Scientist: The target is a WXG100 family type VII secretion target from an Anaerolineae bacterium: MSYEEIKLDYGKAEAMIQSFNAGKQQLEQTNSQMKKIADQLQSGALLGKGGQAFTEAITGSLVPSIDKLTEKFEELAGDVQAAINYMQQADRRAKSKF

The starting minibinder is: DDDDELERLARRMRRAIAEMERILDDDDDDDAFDPAERTDIKNKLEVAKALVPALYGANPDDLDDDQKKLIVKALRIMLKLFGL

Predicted structure:
């Protein structure tokens, strides 16, 4: 594998890490905003089936789903970083002279 | 107004869900998406579907203006999360 091919592989992996970290940050912000909306709906005079259903969807389904996706993105970023670290160690061993 | 905006955003969310489902259904073994992008779409679809019961069960006549504004805000946030 040429130096340029190795460089492109690491660059793609680093871009994946940045994408997952950016996604995690956006999901955490979204979850915070959804929790605030649910609190506002719950503390006001929540009337009607539609408002109650929406509040229950946010707190019982949406927030837990975003939490799971946030954890998945963190795991994936960590897996890619571990793969980068392993490839760098293997590359250093291959370049070492006996 | 808030009623029109709520209905417009709900339609956009349903269309986004349908599009994500179509993409995942049409994906074959040719690696049309890299694994990270496919995982991202699957997970976003799961999150979007968490709102489906509320979207189908919501009756605008049962919501006051403040509740409609909050729901509109929530839908805008979700559409932004999906890049829409």
């Amino acid at each position: 594998m040429s130096y340029e091919e190795i460089k492109l592989d690491y660059g793609k992996a680093e871009a994946m890490i940045q994408s997952f970290n950016a996604g995690k940050q956006q999901l955490e912000q979204t979850n915070s905003q959804m929790k605030k909306i649910a609190d506002q709906l719950q503390s006001g005079a929540l009337l009607g089936k539609g408002g109650q259903a929406f509040t229950e969807a946010i707190t019982g389904s949406l927030v837990p789903s975003i939490d799971k996706l946030t954890e998945k993105f963190e795991e994936l970023a960590g897996d890619v970083q571990a793969a980068i670290n392993y490839m760098q160690q293997a590359d250093r061993r291959a370049k070492s002279k006996f | 107004d808030d009623d029109d905006e709520l209905e417009r955003l709900a339609r956009r969310m349903r269309r986004a869900i349908a599009e994500m489902e179509r993409i995942l259904d049409d994906d074959d073994d040719d690696d049309a998406f890299d694994p990270a992008e496919r995982t991202d779409i699957k997970n976003k679809l799961e999150v979007a579907k968490a709102l489906v019961p509320a979207l189908y069960g919501a009756n605008p006549d049962d919501l006051d203006d403040d509740q409609k504004k909050l729901i509109v805000k929530a839908l805008r946030i979700m559409l932004k999360l999906f890049g829409l």

Colleague: All the structures and binding changes here are computed predictions, not experimental observations.

Scientist: For the first step, I'm worried that A74I with I77H might wreck binding. Should I be?

Colleague: Yes, binding is predicted to worsen. In binder helix 3, A74 meets target M34 and F54, and I77 meets target Q33 and M34. The mutant cannot be placed reliably. Added bulk or polarity may disturb this mostly greasy patch.

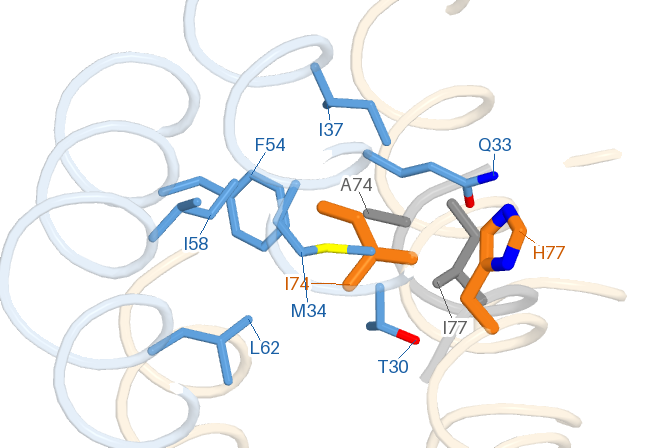
A74I and I77H near target Q33, M34 and F54, with old side chains gray, new ones orange and target residues blue. In every panel, a dashed line is a polar contact in that particular model; the text follows the consensus of the predictions, so the two can differ.

Scientist: With A50S, would the binder be expected to hold on more firmly?

Colleague: No, less firmly. Binder A50, in helix 2, rests against target S61 and L62, and serine leaves the docking uncertain. Burying a hydroxyl beside leucine may be costly.

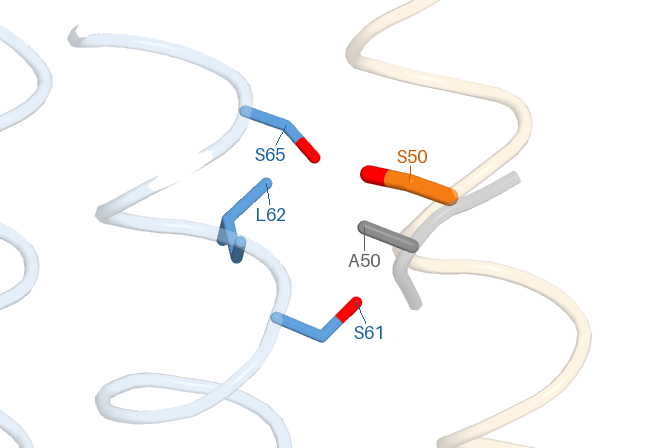
A50S near target S61, L62 and S65.

Scientist: How does K80H change predicted affinity?

Colleague: It probably lowers it. Binder K80, in helix 3, only grazes target Q26, which hardly explains why histidine leaves no dependable binding arrangement.

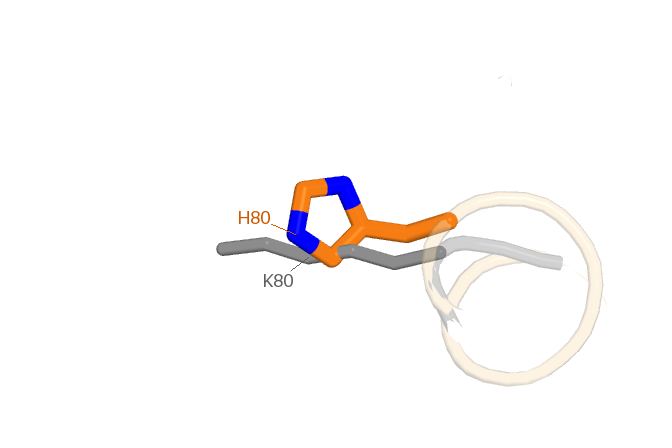
K80H, with no target residue close enough to draw.

Scientist: Is the A58L variant predicted to be the better binder?

Colleague: Yes, and it becomes the current lead. This binder loop position makes no lasting target contact with either side chain. Binder L70 gains target I37, so the benefit may be indirect.

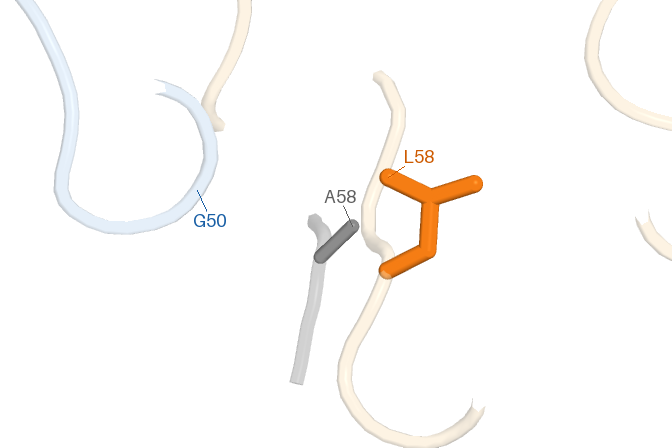
A58L near target G50.

Scientist: Does the current lead bind better with L70M and I77V?

Colleague: No, it is predicted to bind worse. Binder M70 keeps leucine's partners, target I37, Q40 and L41, while V77 keeps target Q33 and M34 and adds T30. Binder Q67 loses target L41, but contacts grow elsewhere, so the cause is unclear.

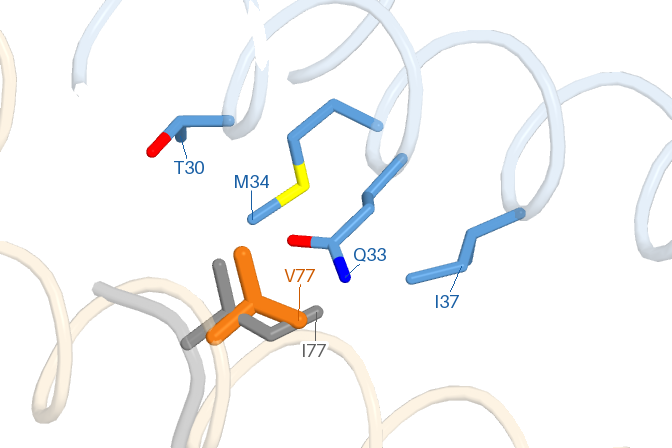
I77V near target T30, Q33 and M34.

Scientist: Is the binder improved by I71W with K73I?

Colleague: It appears not; predicted binding is far worse, with no trustworthy placement. In helix 3, binder I71 lies against target F54, and K73 against target I37. Tryptophan may be too bulky, though losing lysine could also matter.

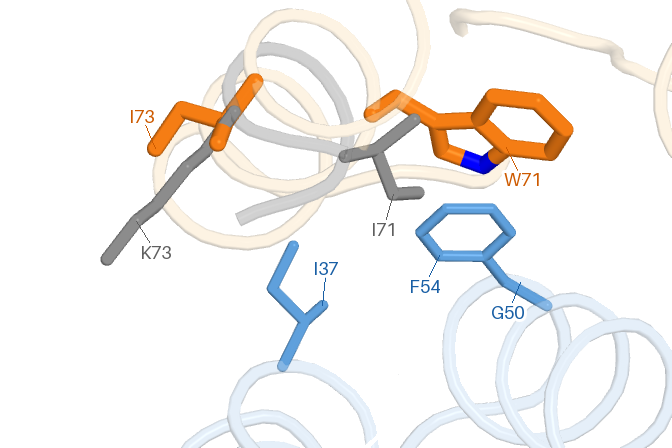
I71W and K73I near target I37 and F54.

Scientist: Should I worry about E46W with I71L?

Colleague: Yes, binding is predicted to fall sharply, and the docking becomes uncertain. Binder E46, in helix 2, only brushes target S65 and K72. Leucine branches differently from binder I71 and might fit target F54 poorly, but this step cannot separate the mutations.

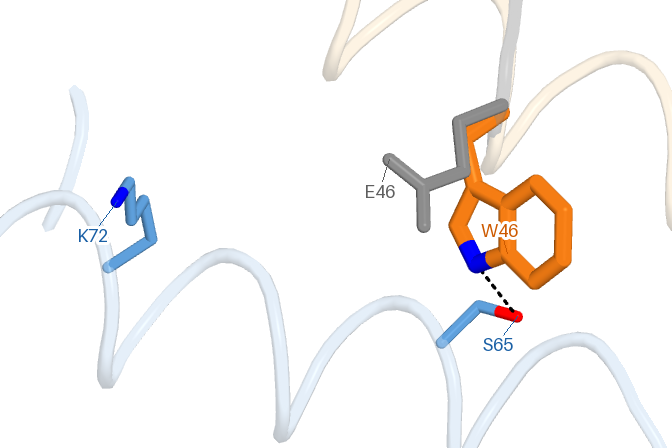
E46W near target S65 and K72.

Scientist: Would L51Y with L63Q give a firmer hold?

Colleague: No, a weaker one is predicted. In binder helix 2, Y51 keeps target L62 and adds F54 and I58, but neighbouring binder A50 loses L62. The binder's loop residue 63 goes from resting on target G50 to skimming L47, G50 and G51. Both mutations add polar groups, which may suit this nonpolar surface poorly.

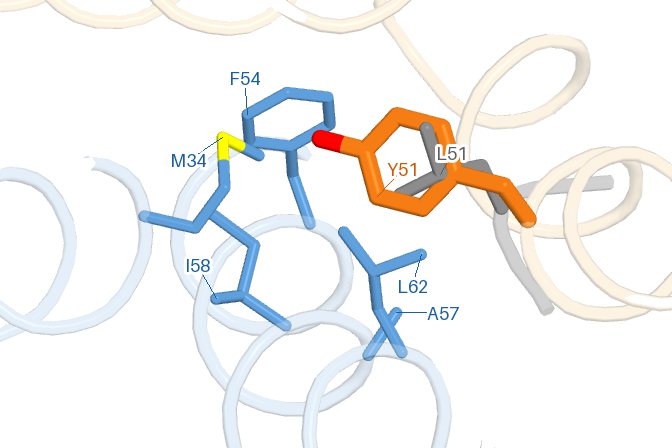
L51Y near target F54, I58 and L62.

Scientist: How does I71Q with L81F change affinity?

Colleague: It probably lowers it greatly, and no reliable complex emerges. Glutamine puts an amide where binder I71 meets target F54, while phenylalanine could crowd target Q26 and L27, the partners of binder L81 in helix 3.

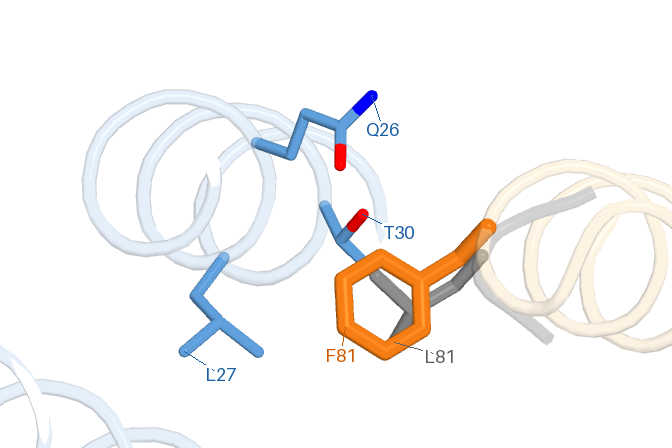
L81F near target Q26, L27 and T30.

Scientist: Is the variant with D40V and E46W predicted to be better?

Colleague: Yes, and it becomes the current lead. In helix 2, binder D40 has no steady partner, whereas valine reaches target F20 and F73. Binder A36 and T39 also gain F20, though some contacts elsewhere lapse. W46 has no steady partner, so replacing a charge with a greasy group beside those rings is the likelier, though unproven, explanation.

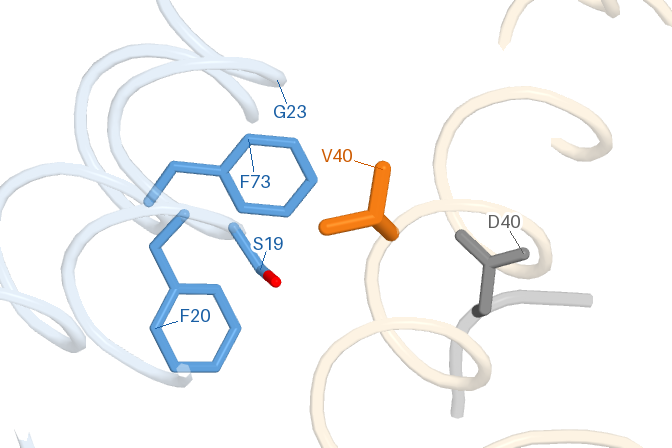
D40V near target F20, G23 and F73.

Scientist: Does it bind better with Q67E and I77V?

Colleague: No, the prediction is worse. Binder Q67, in helix 3, touches target L41 and L47 and hydrogen-bonds to the backbone of target A45 and L46. Glutamate keeps only L41 and bonds to target G48's backbone instead. Binder V77 keeps isoleucine's partners, so suspicion leans toward Q67E.

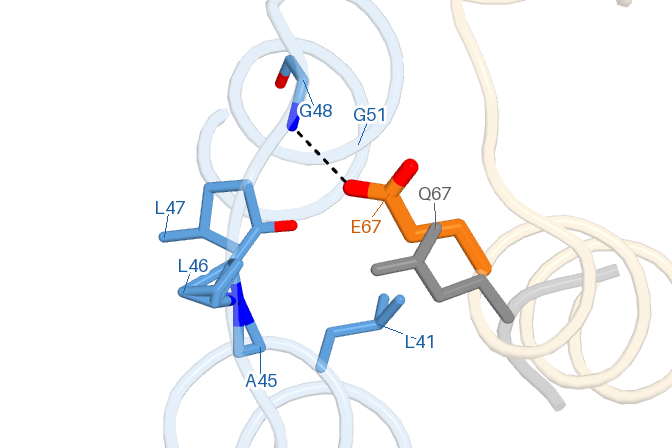
Q67E near target L41, A45, L46 and G48.

Scientist: Is it improved by L70M with L84Q?

Colleague: It appears not; predicted binding drops steeply. Binder M70 retains target Q40 and L41, and the binder's last residue stays off the interface. Binder Q67 loses target A45 and L47, and binder L75 loses target F54, but neither mutation clearly accounts for that.

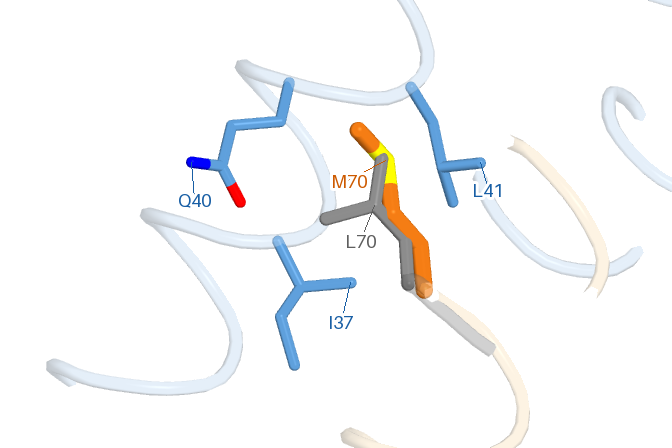
L70M near target I37, Q40 and L41.

Scientist: Might A54I wreck binding?

Colleague: Yes, it is predicted to be far worse. Binder A54, in helix 2, sits against target F54, and isoleucine leaves no convincing docked structure. There is probably little room beside that ring.

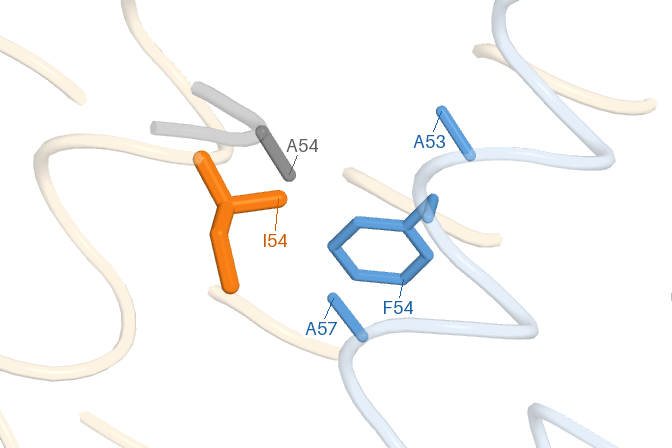
A54I near target A53, F54 and A57.

Scientist: Would D28E with D34I make it hold more firmly?

Colleague: No, less firmly, by prediction. Neither binder loop position has a steady target contact before or after. Binder V47 loses target L62 and Q67 loses its bond to target L46, so any effect seems indirect.

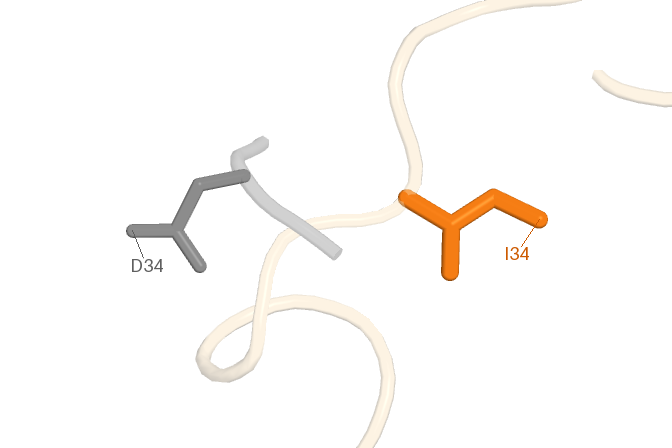
D34I, with the old binder laid onto the new pose and no target residue close enough to draw.

Scientist: How does Q67E alone change affinity?

Colleague: It probably lowers it a lot. Binder E67 trades backbone bonds with target A45 and L46 for bonds with G48 and G51, and binder I71 loses target L41. Glutamine can donate hydrogen bonds and charged glutamate cannot, which may make it a poorer fit for this target loop.

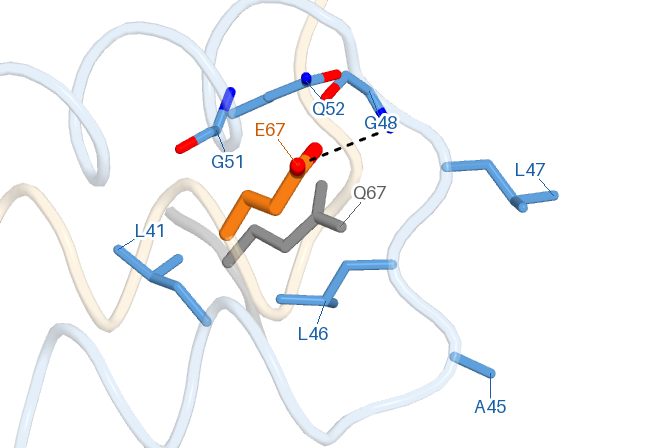
Q67E near target A45, L46, G48 and G51.

Scientist: Is Q67E with L84Q predicted to be better?

Colleague: No, far worse. Binder E67 keeps only target L41, with no backbone bonds, and Q84 stays off the interface like leucine. The previous step suggests Q67E is enough to explain the loss.

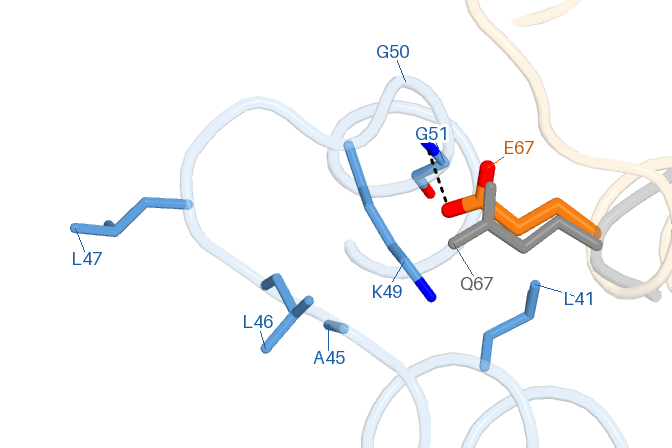
Q67E near target L41, A45 and L46.

Scientist: Does it bind better with N43A and W46E?

Colleague: Yes, it is predicted to, and this becomes the current lead. Binder A43, in helix 2, keeps asparagine's partners, target L69 and F73, without a polar amide. Restored binder E46, unlike tryptophan, forms a salt bridge with target K68 and touches L69. Either mutation could help, even though binder Q67 loses its bond to target A45.

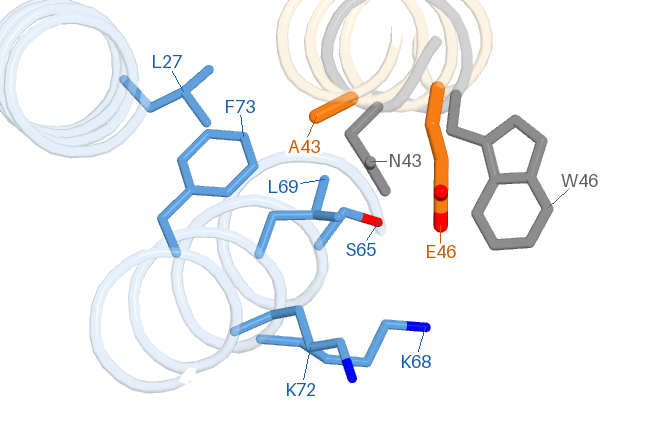
N43A and W46E near target K68, L69 and F73.

Scientist: Is it improved by E46Q with A74I?

Colleague: It appears not; predicted binding worsens. Neutral binder Q46 loses the salt bridge and only brushes target L69. Binder I74 keeps target M34, I37 and F54, but binder A50 and L51 lose target L62. Lost charge, extra bulk or both could be responsible.

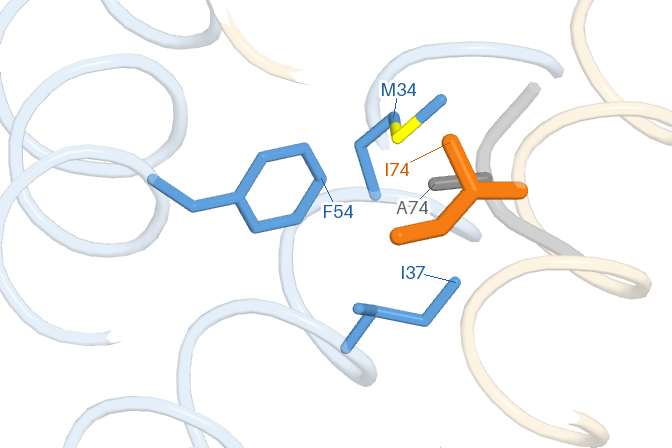
A74I near target M34, I37 and F54.

Scientist: Which design comes out best overall?

Colleague: The one carrying A58L, D40V and N43A, with E46 restored. It is predicted to bind far better than the start, with a confidently modelled interface: DDDDELERLARRMRRAIAEMERILDDDDDDDAFDPAERTVIKAKLEVAKALVPALYGLNPDDLDDDQKKLIVKALRIMLKLFGL

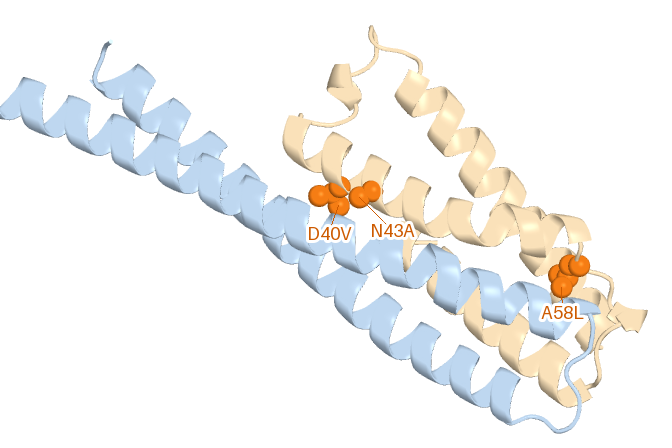
The final complex, with the target pale blue, the binder pale orange and side chains that differ from the start as orange spheres.

Scientist: So what does this target want from a binder?

Colleague: The predictions favor a closely fitted, mostly nonpolar face on helices 2 and 3. Binder V40 and A43 cover the patch formed by target F20, L69 and F73, with binder E46 pairing with target K68 beside it. Binder V47, L51, I71 and M78 supply aliphatic or methionine side chains around target F54 and L62, while L70, I77 and L81 follow the target helix from L41 to L27. Leucine is also favored at binder 58, for unclear reasons.

They favor alanine at binder 50 and 54, probably also at 74, and glutamine at 67. The clearest things to avoid are a hydroxyl at 50, bulk at 54, a negative charge at 67 and histidine at 80. Replacing binder L70, I71 or I77 also looks risky, though that evidence comes only from paired mutations.